The target is a globin domain-containing protein from Chloroflexota.

Target sequence: MDKVLLKESFERISRQKEAFAATFYQRLQEKCPHLLPFFANVDIKRQQTSLMATLAVLVRGIEQGDDLSPIFRKLGRVHHERHIRAEHYPDFGSTLMETLAQFDPEWTREHREAWAAALDQCVRGMMESYDPGATVYRVQISGVRTRRDSLPVS

Starting binder sequence: MPKYKKEFLKLSSKEQVTFLEALLRKVNIEAKAEILEIIRQFPPEFDLDGIAEVLDEEGYVDIDDEDDVEEFFEEAFDEMREELEAEQ

Predicted complex (target, then binder):
Amino acid sequence: MDKVLLKESFERISRQKEAFAATFYQRLQEKCPHLLPFFANVDIKRQQTSLMATLAVLVRGIEQGDDLSPIFRKLGRVHHERHIRAEHYPDFGSTLMETLAQFDPEWTREHREAWAAALDQCVRGMMESYDPGATVYRVQISGVRTRRDSLPVS
Amino acid sequence: MPKYKKEFLKLSSKEQVTFLEALLRKVNIEAKAEILEIIRQFPPEFDLDGIAEVLDEEGYVDIDDEDDVEEFFEEAFDEMREELEAEQ
Repeated sequence: MDKVLLKESFERISRQKEAFAATFYQRLQEKCPHLLPFFANVDIKRQQTSLMATLAVLVRGIEQGDDLSPIFRKLGRVHHERHIRAEHYPDFGSTLMETLAQFDPEWTREHREAWAAALDQCVRGMMESYDPGATVYRVQISGVRTRRDSLPVS
Repeated sequence: MPKYKKEFLKLSSKEQVTFLEALLRKVNIEAKAEILEIIRQFPPEFDLDGIAEVLDEEGYVDIDDEDDVEEFFEEAFDEMREELEAEQ
């Protein structure tokens, strides 16, 4: 994946991190209501902060070539305790990709591919913490499951 | 209340996120994982005591030395302020 595109995209997104995070959770609520129970009784500002901190660690770790396995294990455990399963990640991921595209004025297919690869690495790492040795497969974040692949880059 | 807690509570949401990013950059992967896990438990207030305990366990501070803990967090506040100034 193109680590420079990923870093630069995240820097642009981060200039509007409050609006980006708020938009993501609003979109998630509207488009994926079946995921709402996983966030029941969680303060929205805390969810937004958690999202941004996690993305920052992911993007920085990829840029630095860090082994992020310890992070994926802890996050996977938290999700497992909340009964999140593999089938729930594609909707979360596609919603995140749509929101990234909305907030990055320089968004291209290459940016989508870089972010999808980063998120796929994260999802695979988290799933391995549930069922070590299970078949791991690429998450389809931007393709078949997106509502509109031709949305204008505005 | 410790000085770093008082300072953190005065921060805007953007500043709190920027501070946490700066703090996470100062620590190894194991501490990052534990701090992110604390954040994702979604306590009503940020658990800075729990974060300080992780820092102590991972050898970054002596939690019984208040000045040591304050200095570590102050470095993260300094980095946060530098980053926000660079955005101007």

Every structure and binding effect described here comes from computation, not from measurement.

## Variant 1

Q: The mutation p.Gln41Asn shortens a side chain in binder helix 3 that only grazes target Val78, Glu81 and Arg82. Does predicted binding go down relative to the incumbent, the best design so far?

A: Yes, it goes down sharply, and no reliable bound arrangement emerges. Asparagine keeps the amide and loses just one carbon, so such light contacts do not explain the drop. The starting design remains the incumbent.

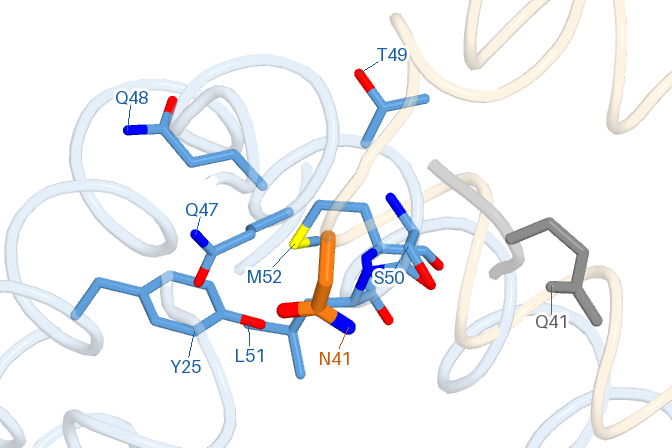
The p.Gln41Asn variant is laid onto the earlier pose near target Gln47, Thr49 and Ser50, with the old side chain gray, the new one orange and target residues blue. Dashes in these pictures mark polar contacts in a single prediction; the description keeps to bonds found in a majority of the models.

## Variant 2

Q: In binder helix 2, Leu24 rests on target Val57, and Arg25 lies against the like-charged target Arg60. The binder's loop residue Phe42 touches target Val42, Gln47, Ser50 and Arg82. Is p.Leu24Met/p.Arg25Lys/p.Phe42Arg worth pursuing for binding?

A: No, it is predicted to bind worse and is dropped. Met24 also reaches target Ala53, and Lys25 keeps the like-charge pairing. Arg42 trades the ring's packing for a backbone hydrogen bond to target Arg46, while binder Phe46 loses its contacts. Lost packing may matter, but no single mutation can be blamed.

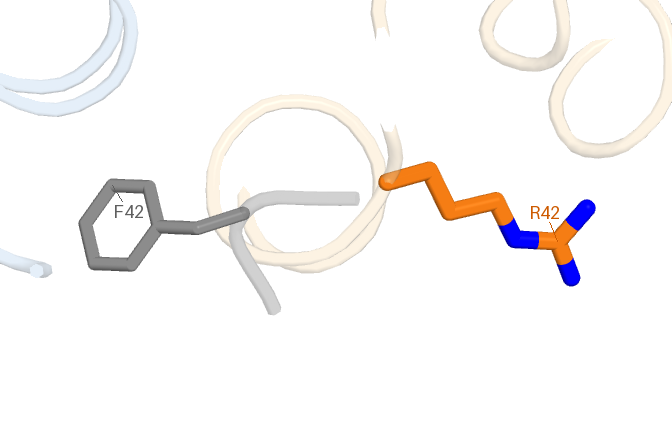
The p.Phe42Arg site is shown with the old binder laid onto the new pose and no target residue near enough to draw.

## Variant 3

Q: Val17, in binder helix 2, sits against target Lys17, Thr49 and Met52. Which is predicted to bind more tightly, p.Val17Trp or the incumbent?

A: The incumbent, by a wide margin. Trp17 still touches target Lys17 and Met52 but leaves Thr49, and binder Lys14 and Thr18 lose contacts with target Lys17. The large ring probably pushes this end of the helix out of place.

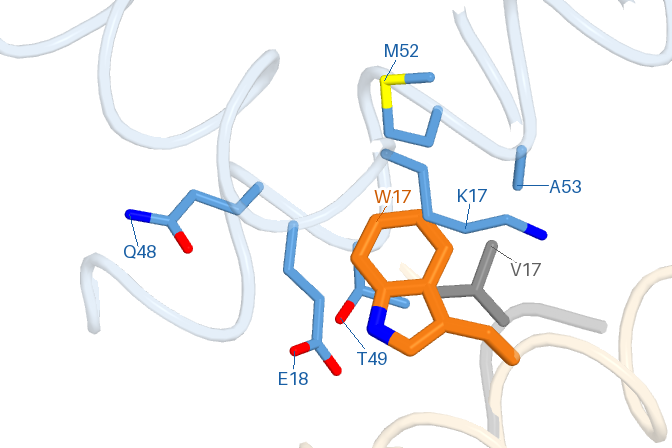
The p.Val17Trp site is shown with target Lys17, Thr49 and Met52.

## Variant 4

Q: Glu21, in binder helix 2, forms a salt bridge with target Lys17 and touches target Ala56. Would p.Glu21Lys be preferred over the incumbent for engaging the target?

A: No, the incumbent is predicted to bind far better, and the variant finds no convincing pose. Reversing the charge would remove the salt bridge and put one lysine beside another, a likely cause.

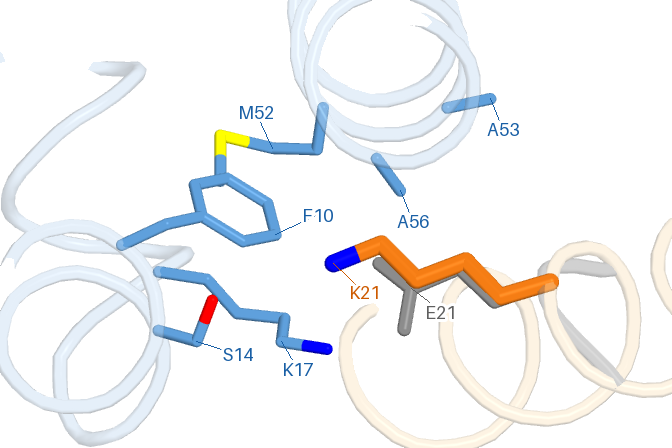
The p.Glu21Lys variant is laid onto the earlier pose beside target Lys17, Met52 and Ala56.

## Variant 5

Q: Binder Arg25 faces target Arg60, and Gln41 brushes target Val78, Glu81 and Arg82. Pro44, in binder helix 4, makes a backbone hydrogen bond to target Arg46. After p.Arg25Glu/p.Gln41Glu/p.Pro44Trp, does predicted binding fall?

A: Yes, it falls, and the incumbent stays. Glu25 gains a salt bridge with target Arg60, but Glu41 brings negative charge near target Glu81. Trp44 gives up the hydrogen bond to lie on target Asn41 and Val42. These changes may outweigh the new bridge, though their effects cannot be separated.

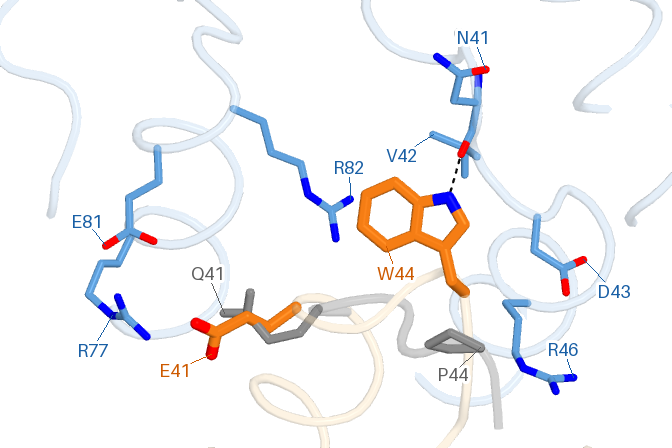
The p.Gln41Glu and p.Pro44Trp sites are shown with target Asn41, Val42, Arg46 and Glu81.

## Variant 6

Q: The backbone of binder Pro44 hydrogen-bonds to target Arg46. Is p.Pro44Glu worth pursuing?

A: Not for binding, which is predicted to be about unchanged, so it is not kept. Glu44 makes the same bond, plausibly because a backbone contact does not require a particular side chain.

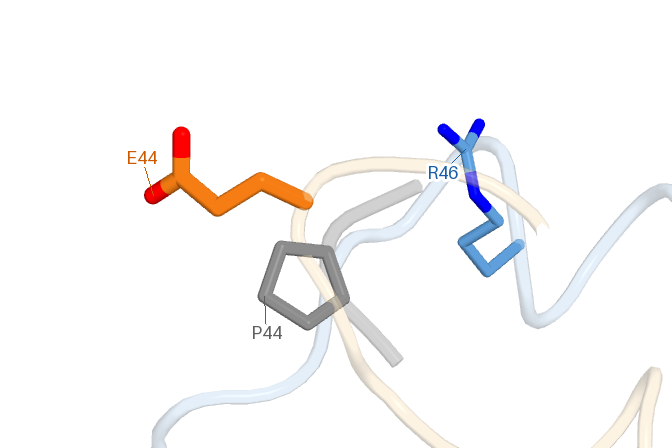
The p.Pro44Glu site is shown with target Arg46.

## Variant 7

Q: Binder Arg25 presses against target Arg60 although both are positive. Compare p.Arg25Leu with the incumbent: which has the tighter predicted binding?

A: The incumbent does, by far. Leu25 still touches target Arg60, but contacts vanish between binder Ser13 and target Glu18 and between binder Leu36 and target Ile71. Why removing an apparent repulsion costs so much is unclear. Lysine and glutamate here also appeared in losing variants, though alongside other mutations.

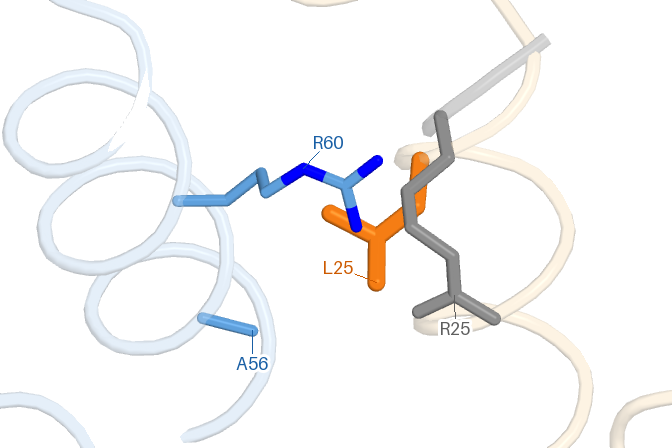
The p.Arg25Leu site is shown with target Ala56 and Arg60.

## Variant 8

Q: Binder Glu21 pairs with target Lys17 and touches Ala56, while Ala33, in binder helix 3, nestles against target Pro70, Ile71 and Lys74. Would p.Glu21Tyr/p.Ala33Glu be preferred over the incumbent?

A: No, the incumbent is expected to bind much better, and the variant's placement is uncertain. Tyrosine cannot form the salt bridge, and glutamate adds bulk and charge to a partly nonpolar patch. Either could be responsible.

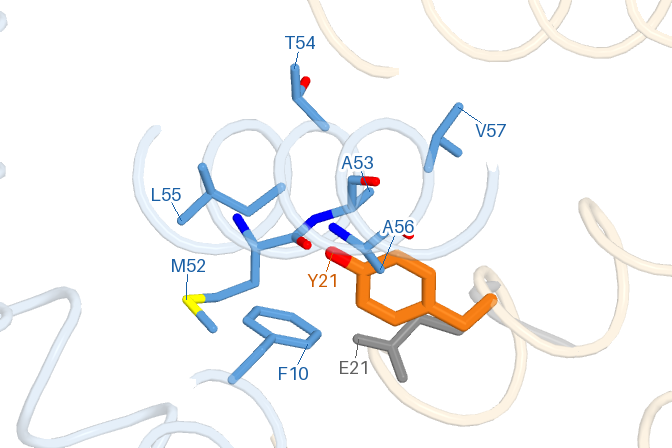
The p.Glu21Tyr site is laid onto the earlier pose near target Met52, Ala53, Ala56 and Val57.

## Variant 9

Q: Binder Ala33 contacts target Pro70, Ile71 and Lys74, and the backbone of Glu45, in binder helix 4, bonds to target Arg46. Does modelled binding go down after p.Ala33Gly/p.Glu45Ile?

A: Yes, steeply, with no dependable pose, so the incumbent stands. Glycine removes a packing methyl group and tends to loosen helices, while isoleucine removes a negative charge near a positive target residue. Neither effect is isolated.

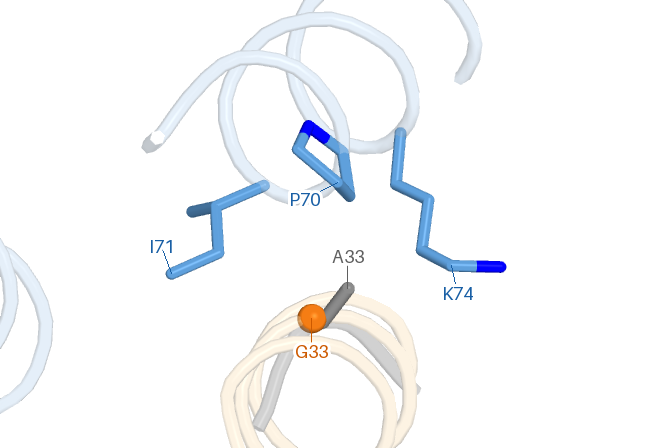
The p.Ala33Gly site is shown with target Pro70, Ile71 and Lys74.

## Variant 10

Q: Binder Val17 lies against target Lys17, Thr49 and Met52. Is p.Val17Ala worth pursuing for binding?

A: Yes, it is predicted to bind better and becomes the incumbent. Ala17 only skims target Lys17 and Thr49, so added contact is not the reason. Alanine favors helices more than valine does and may let this one settle more comfortably, which also fits the result with tryptophan.

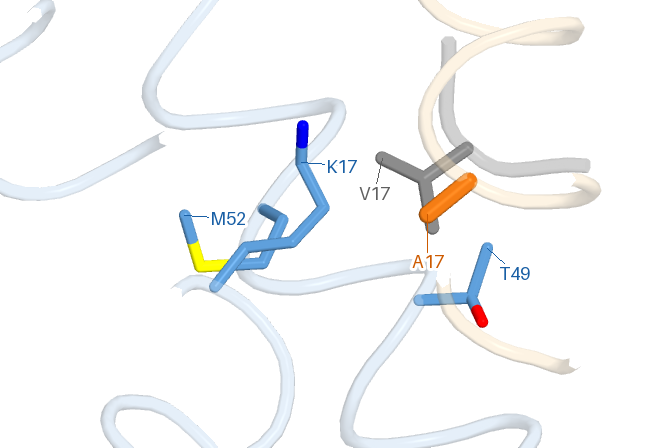
The p.Val17Ala site is shown with target Lys17, Thr49 and Met52.

## Variant 11

Q: In the new incumbent, Arg40 of binder helix 3 only grazes target Arg46, Ser50, Leu75, Val78 and Arg82, and binder Phe42 just brushes Arg46. Which is predicted to bind more tightly, p.Arg40Glu/p.Phe42Ser or the incumbent?

A: The variant, and both mutations are carried forward. Glu40 hydrogen-bonds to target Ser50, rests on Leu75, and engages Arg82 through a salt bridge and a backbone hydrogen bond. Ser42 makes a backbone bond to target Arg46. An acid plausibly suits this arginine-rich patch, though neither mutation is tested alone.

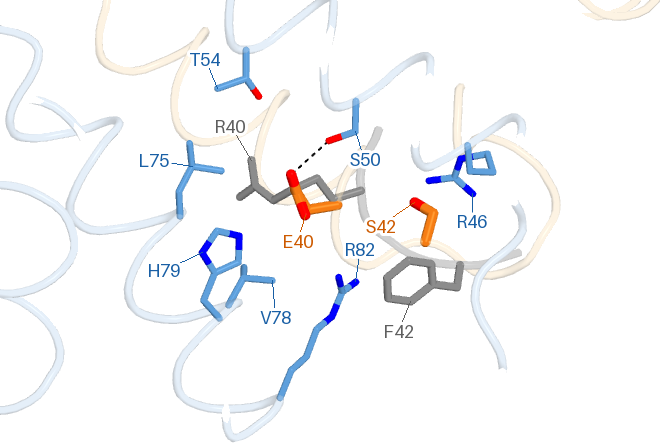
The p.Arg40Glu/p.Phe42Ser sites are shown with target Arg46, Ser50, Leu75 and Arg82.

## Variant 12

Q: Leu20, in binder helix 2, lightly touches target Thr49. Ile39, in binder helix 3, rests on target Ser50 and makes a backbone bond to Arg46, and binder Glu40 engages target Ser50, Leu75 and Arg82. Would p.Leu20Glu/p.Ile39Tyr/p.Glu40Arg be preferred over the incumbent?

A: No, the incumbent is predicted to bind far better, and the variant has no trustworthy pose. Arginine would forfeit the salt bridge to target Arg82, but earlier designs docked with it. The charge at binder position 20 or the bulk at 39 therefore probably contributes.

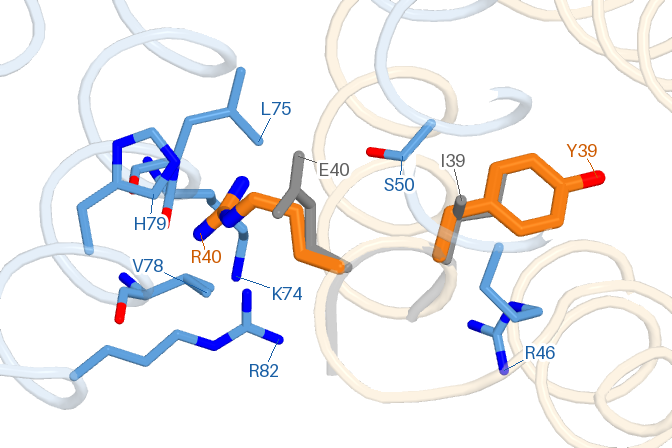
The p.Ile39Tyr and p.Glu40Arg sites are laid onto the earlier pose near target Arg46, Ser50 and Arg82.

## Variant 13

Q: Binder Pro44 now makes only glancing contact with target Asp43 and Arg46. Does p.Pro44Glu lower predicted binding in this background?

A: No, it stays about level, and the incumbent is retained. Glu44 merely grazes target Asn41 and Arg46, so neither side chain seems to do much at the interface.

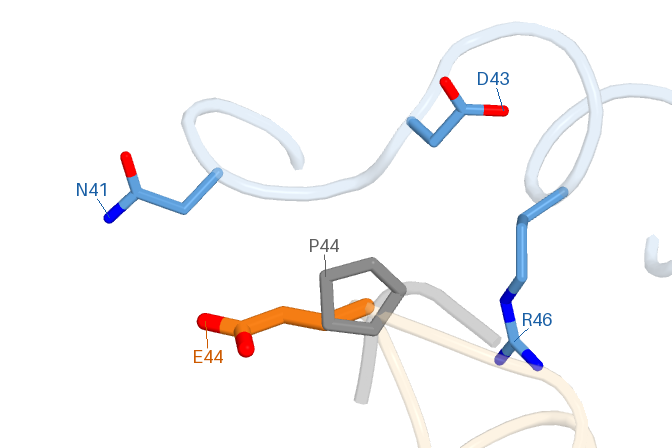
The p.Pro44Glu site is shown with target Asn41, Asp43 and Arg46.

## Variant 14

Q: Lys26, in binder helix 2, has no lasting contact with the target. Is p.Lys26Arg worth pursuing?

A: Not for binding; the prediction is essentially unchanged, and the mutation is left behind. Arg26 also stays clear of the target, and keeping the same charge there probably alters little.

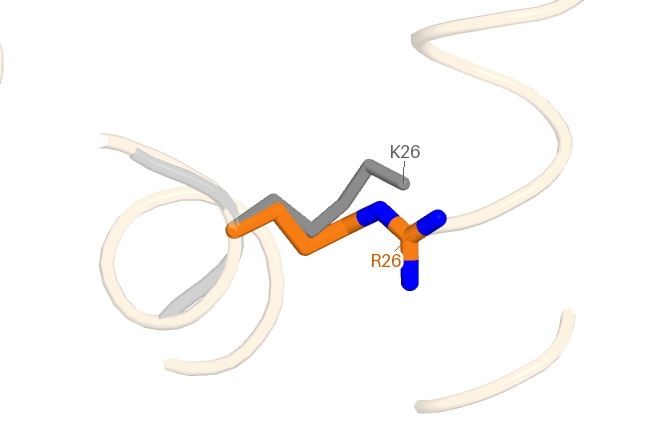
The p.Lys26Arg site is shown with no target residue close enough to draw.

## Variant 15

Q: Gln16, in binder helix 2, hydrogen-bonds to target Lys45, and Glu34, in helix 3, sits at the edge of contact with target Lys74. Which has the tighter predicted binding, p.Gln16Tyr/p.Glu34Arg or the incumbent?

A: The incumbent, by a large margin. Tyr16 lies on target Thr49, which binder Ala17 no longer packs against, and Arg34 grazes target Lys74. The bond to target Lys45 is lost, but variants 13 and 14 lose it too at no evident cost. Crowding by the ring or the charge reversal seems a likelier cause.

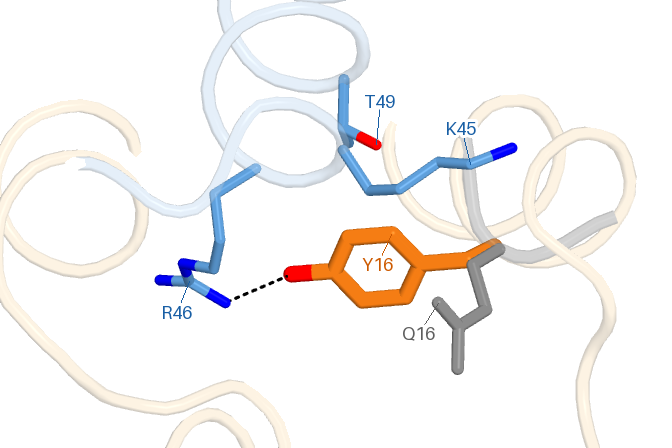
The p.Gln16Tyr site is shown with target Lys45, Arg46 and Thr49.

## Variant 16

Q: Binder Asn28, in a loop, and Asp47, in helix 4, make no steady target contact, while the backbone of Ser42 bonds to target Arg46. Would p.Asn28Ser/p.Ser42Phe/p.Asp47Ile be preferred over the incumbent?

A: Yes, it is predicted to bind better and takes over as incumbent. Ser28 and Ile47 stay off the target, and the restored Phe42 keeps the backbone bond. Elsewhere, binder Leu9 and Leu11 gain backbone bonds to target Lys45, and binder Ser13 bonds to target Gln48. The effect may be indirect, through the binder's shape, and cannot be assigned to one mutation.

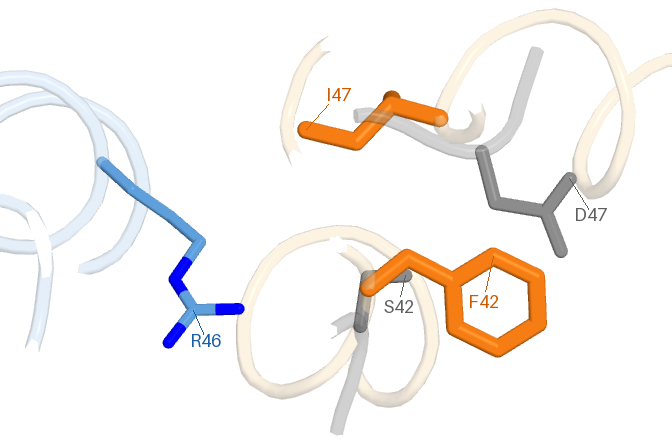
The p.Ser42Phe and p.Asp47Ile sites are shown with target Arg46.

## Variant 17

Q: In binder helix 3, Lys32 lies on target Val57 and Ile71, and Ala33 on Ile71 and Lys74. The binder's loop residue Pro43 skims target Arg46. After p.Lys32Trp/p.Ala33Trp/p.Pro43Tyr, does predicted binding go down?

A: Yes, greatly, and no credible pose remains, so the incumbent holds. Adjacent tryptophans may not fit where the helix already lies close to the target, although replacing the proline could also disturb the loop.

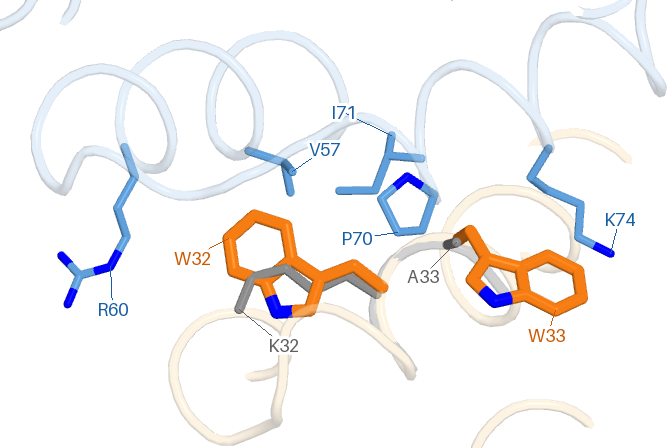
The p.Lys32Trp and p.Ala33Trp sites are laid onto the earlier pose beside target Val57, Ile71 and Lys74.

## Variant 18

Q: Binder Ala17 touches target Thr49, and Leu24 touches target Val57. Binder Gln41 rests on target Val78 and makes a backbone bond to Arg46. Is p.Ala17Leu/p.Leu24Ile/p.Gln41His worth pursuing for binding?

A: No, it is predicted to bind far worse and is discarded. Leu17 reaches target Lys17, Thr49 and Met52, and Ile24 stays on Val57, but His41 keeps only faint contacts. The recently gained bonds to target Lys45 and Gln48 disappear. Bulk at binder position 17 and loss of Gln41 are both suspects, since each proved costly alone with other replacements.

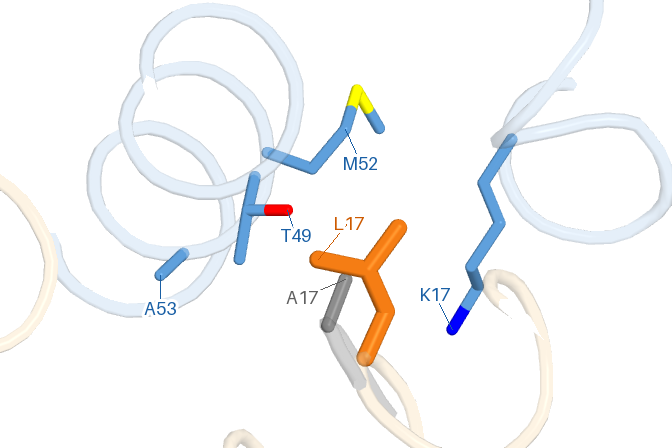
The p.Ala17Leu site is shown with target Lys17, Thr49, Met52 and Ala53.

## What the predictions favor

The best design is variant 16, predicted to bind far better than the start. It carries p.Val17Ala/p.Asn28Ser/p.Arg40Glu/p.Asp47Ile, with position 42 back at phenylalanine.

Final binder sequence: MPKYKKEFLKLSSKEQATFLEALLRKVSIEAKAEILEIIEQFPPEFILDGIAEVLDEEGYVDIDDEDDVEEFFEEAFDEMREELEAEQ

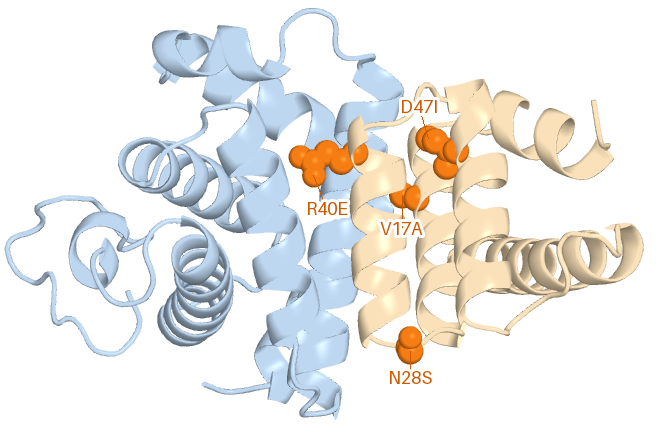
The whole final complex is shown with the target pale blue, the binder pale orange and side chains that differ from the start as orange spheres.

Binder helices 2 and 3 carry most of the modelled interface, and the predictions favor acids facing several of the target's positive residues. Binder Glu21 pairs with target Lys17, Glu34 and Glu37 with target Lys74, and Glu40 with target Arg82. Between these sites, binder Leu24, Ile29, Lys32, Ala33 and Leu36 cover a largely nonpolar target surface of Ala53, Val57, Pro70 and Ile71. Target Lys45 and Arg46 are held mainly by the binder's backbone.

On the binder, the predictions favor a small side chain at 17, glutamine at 41, and arginine at 25 despite its like-charged neighbor. Alanine looks safest at 33, though its replacements all come with other mutations. Position 44 tolerates glutamate and position 26 arginine, without gain. The main things to avoid are bulk at 17 and a positive charge at 21, and, less certainly, large rings at 16, 32, 33 and 39.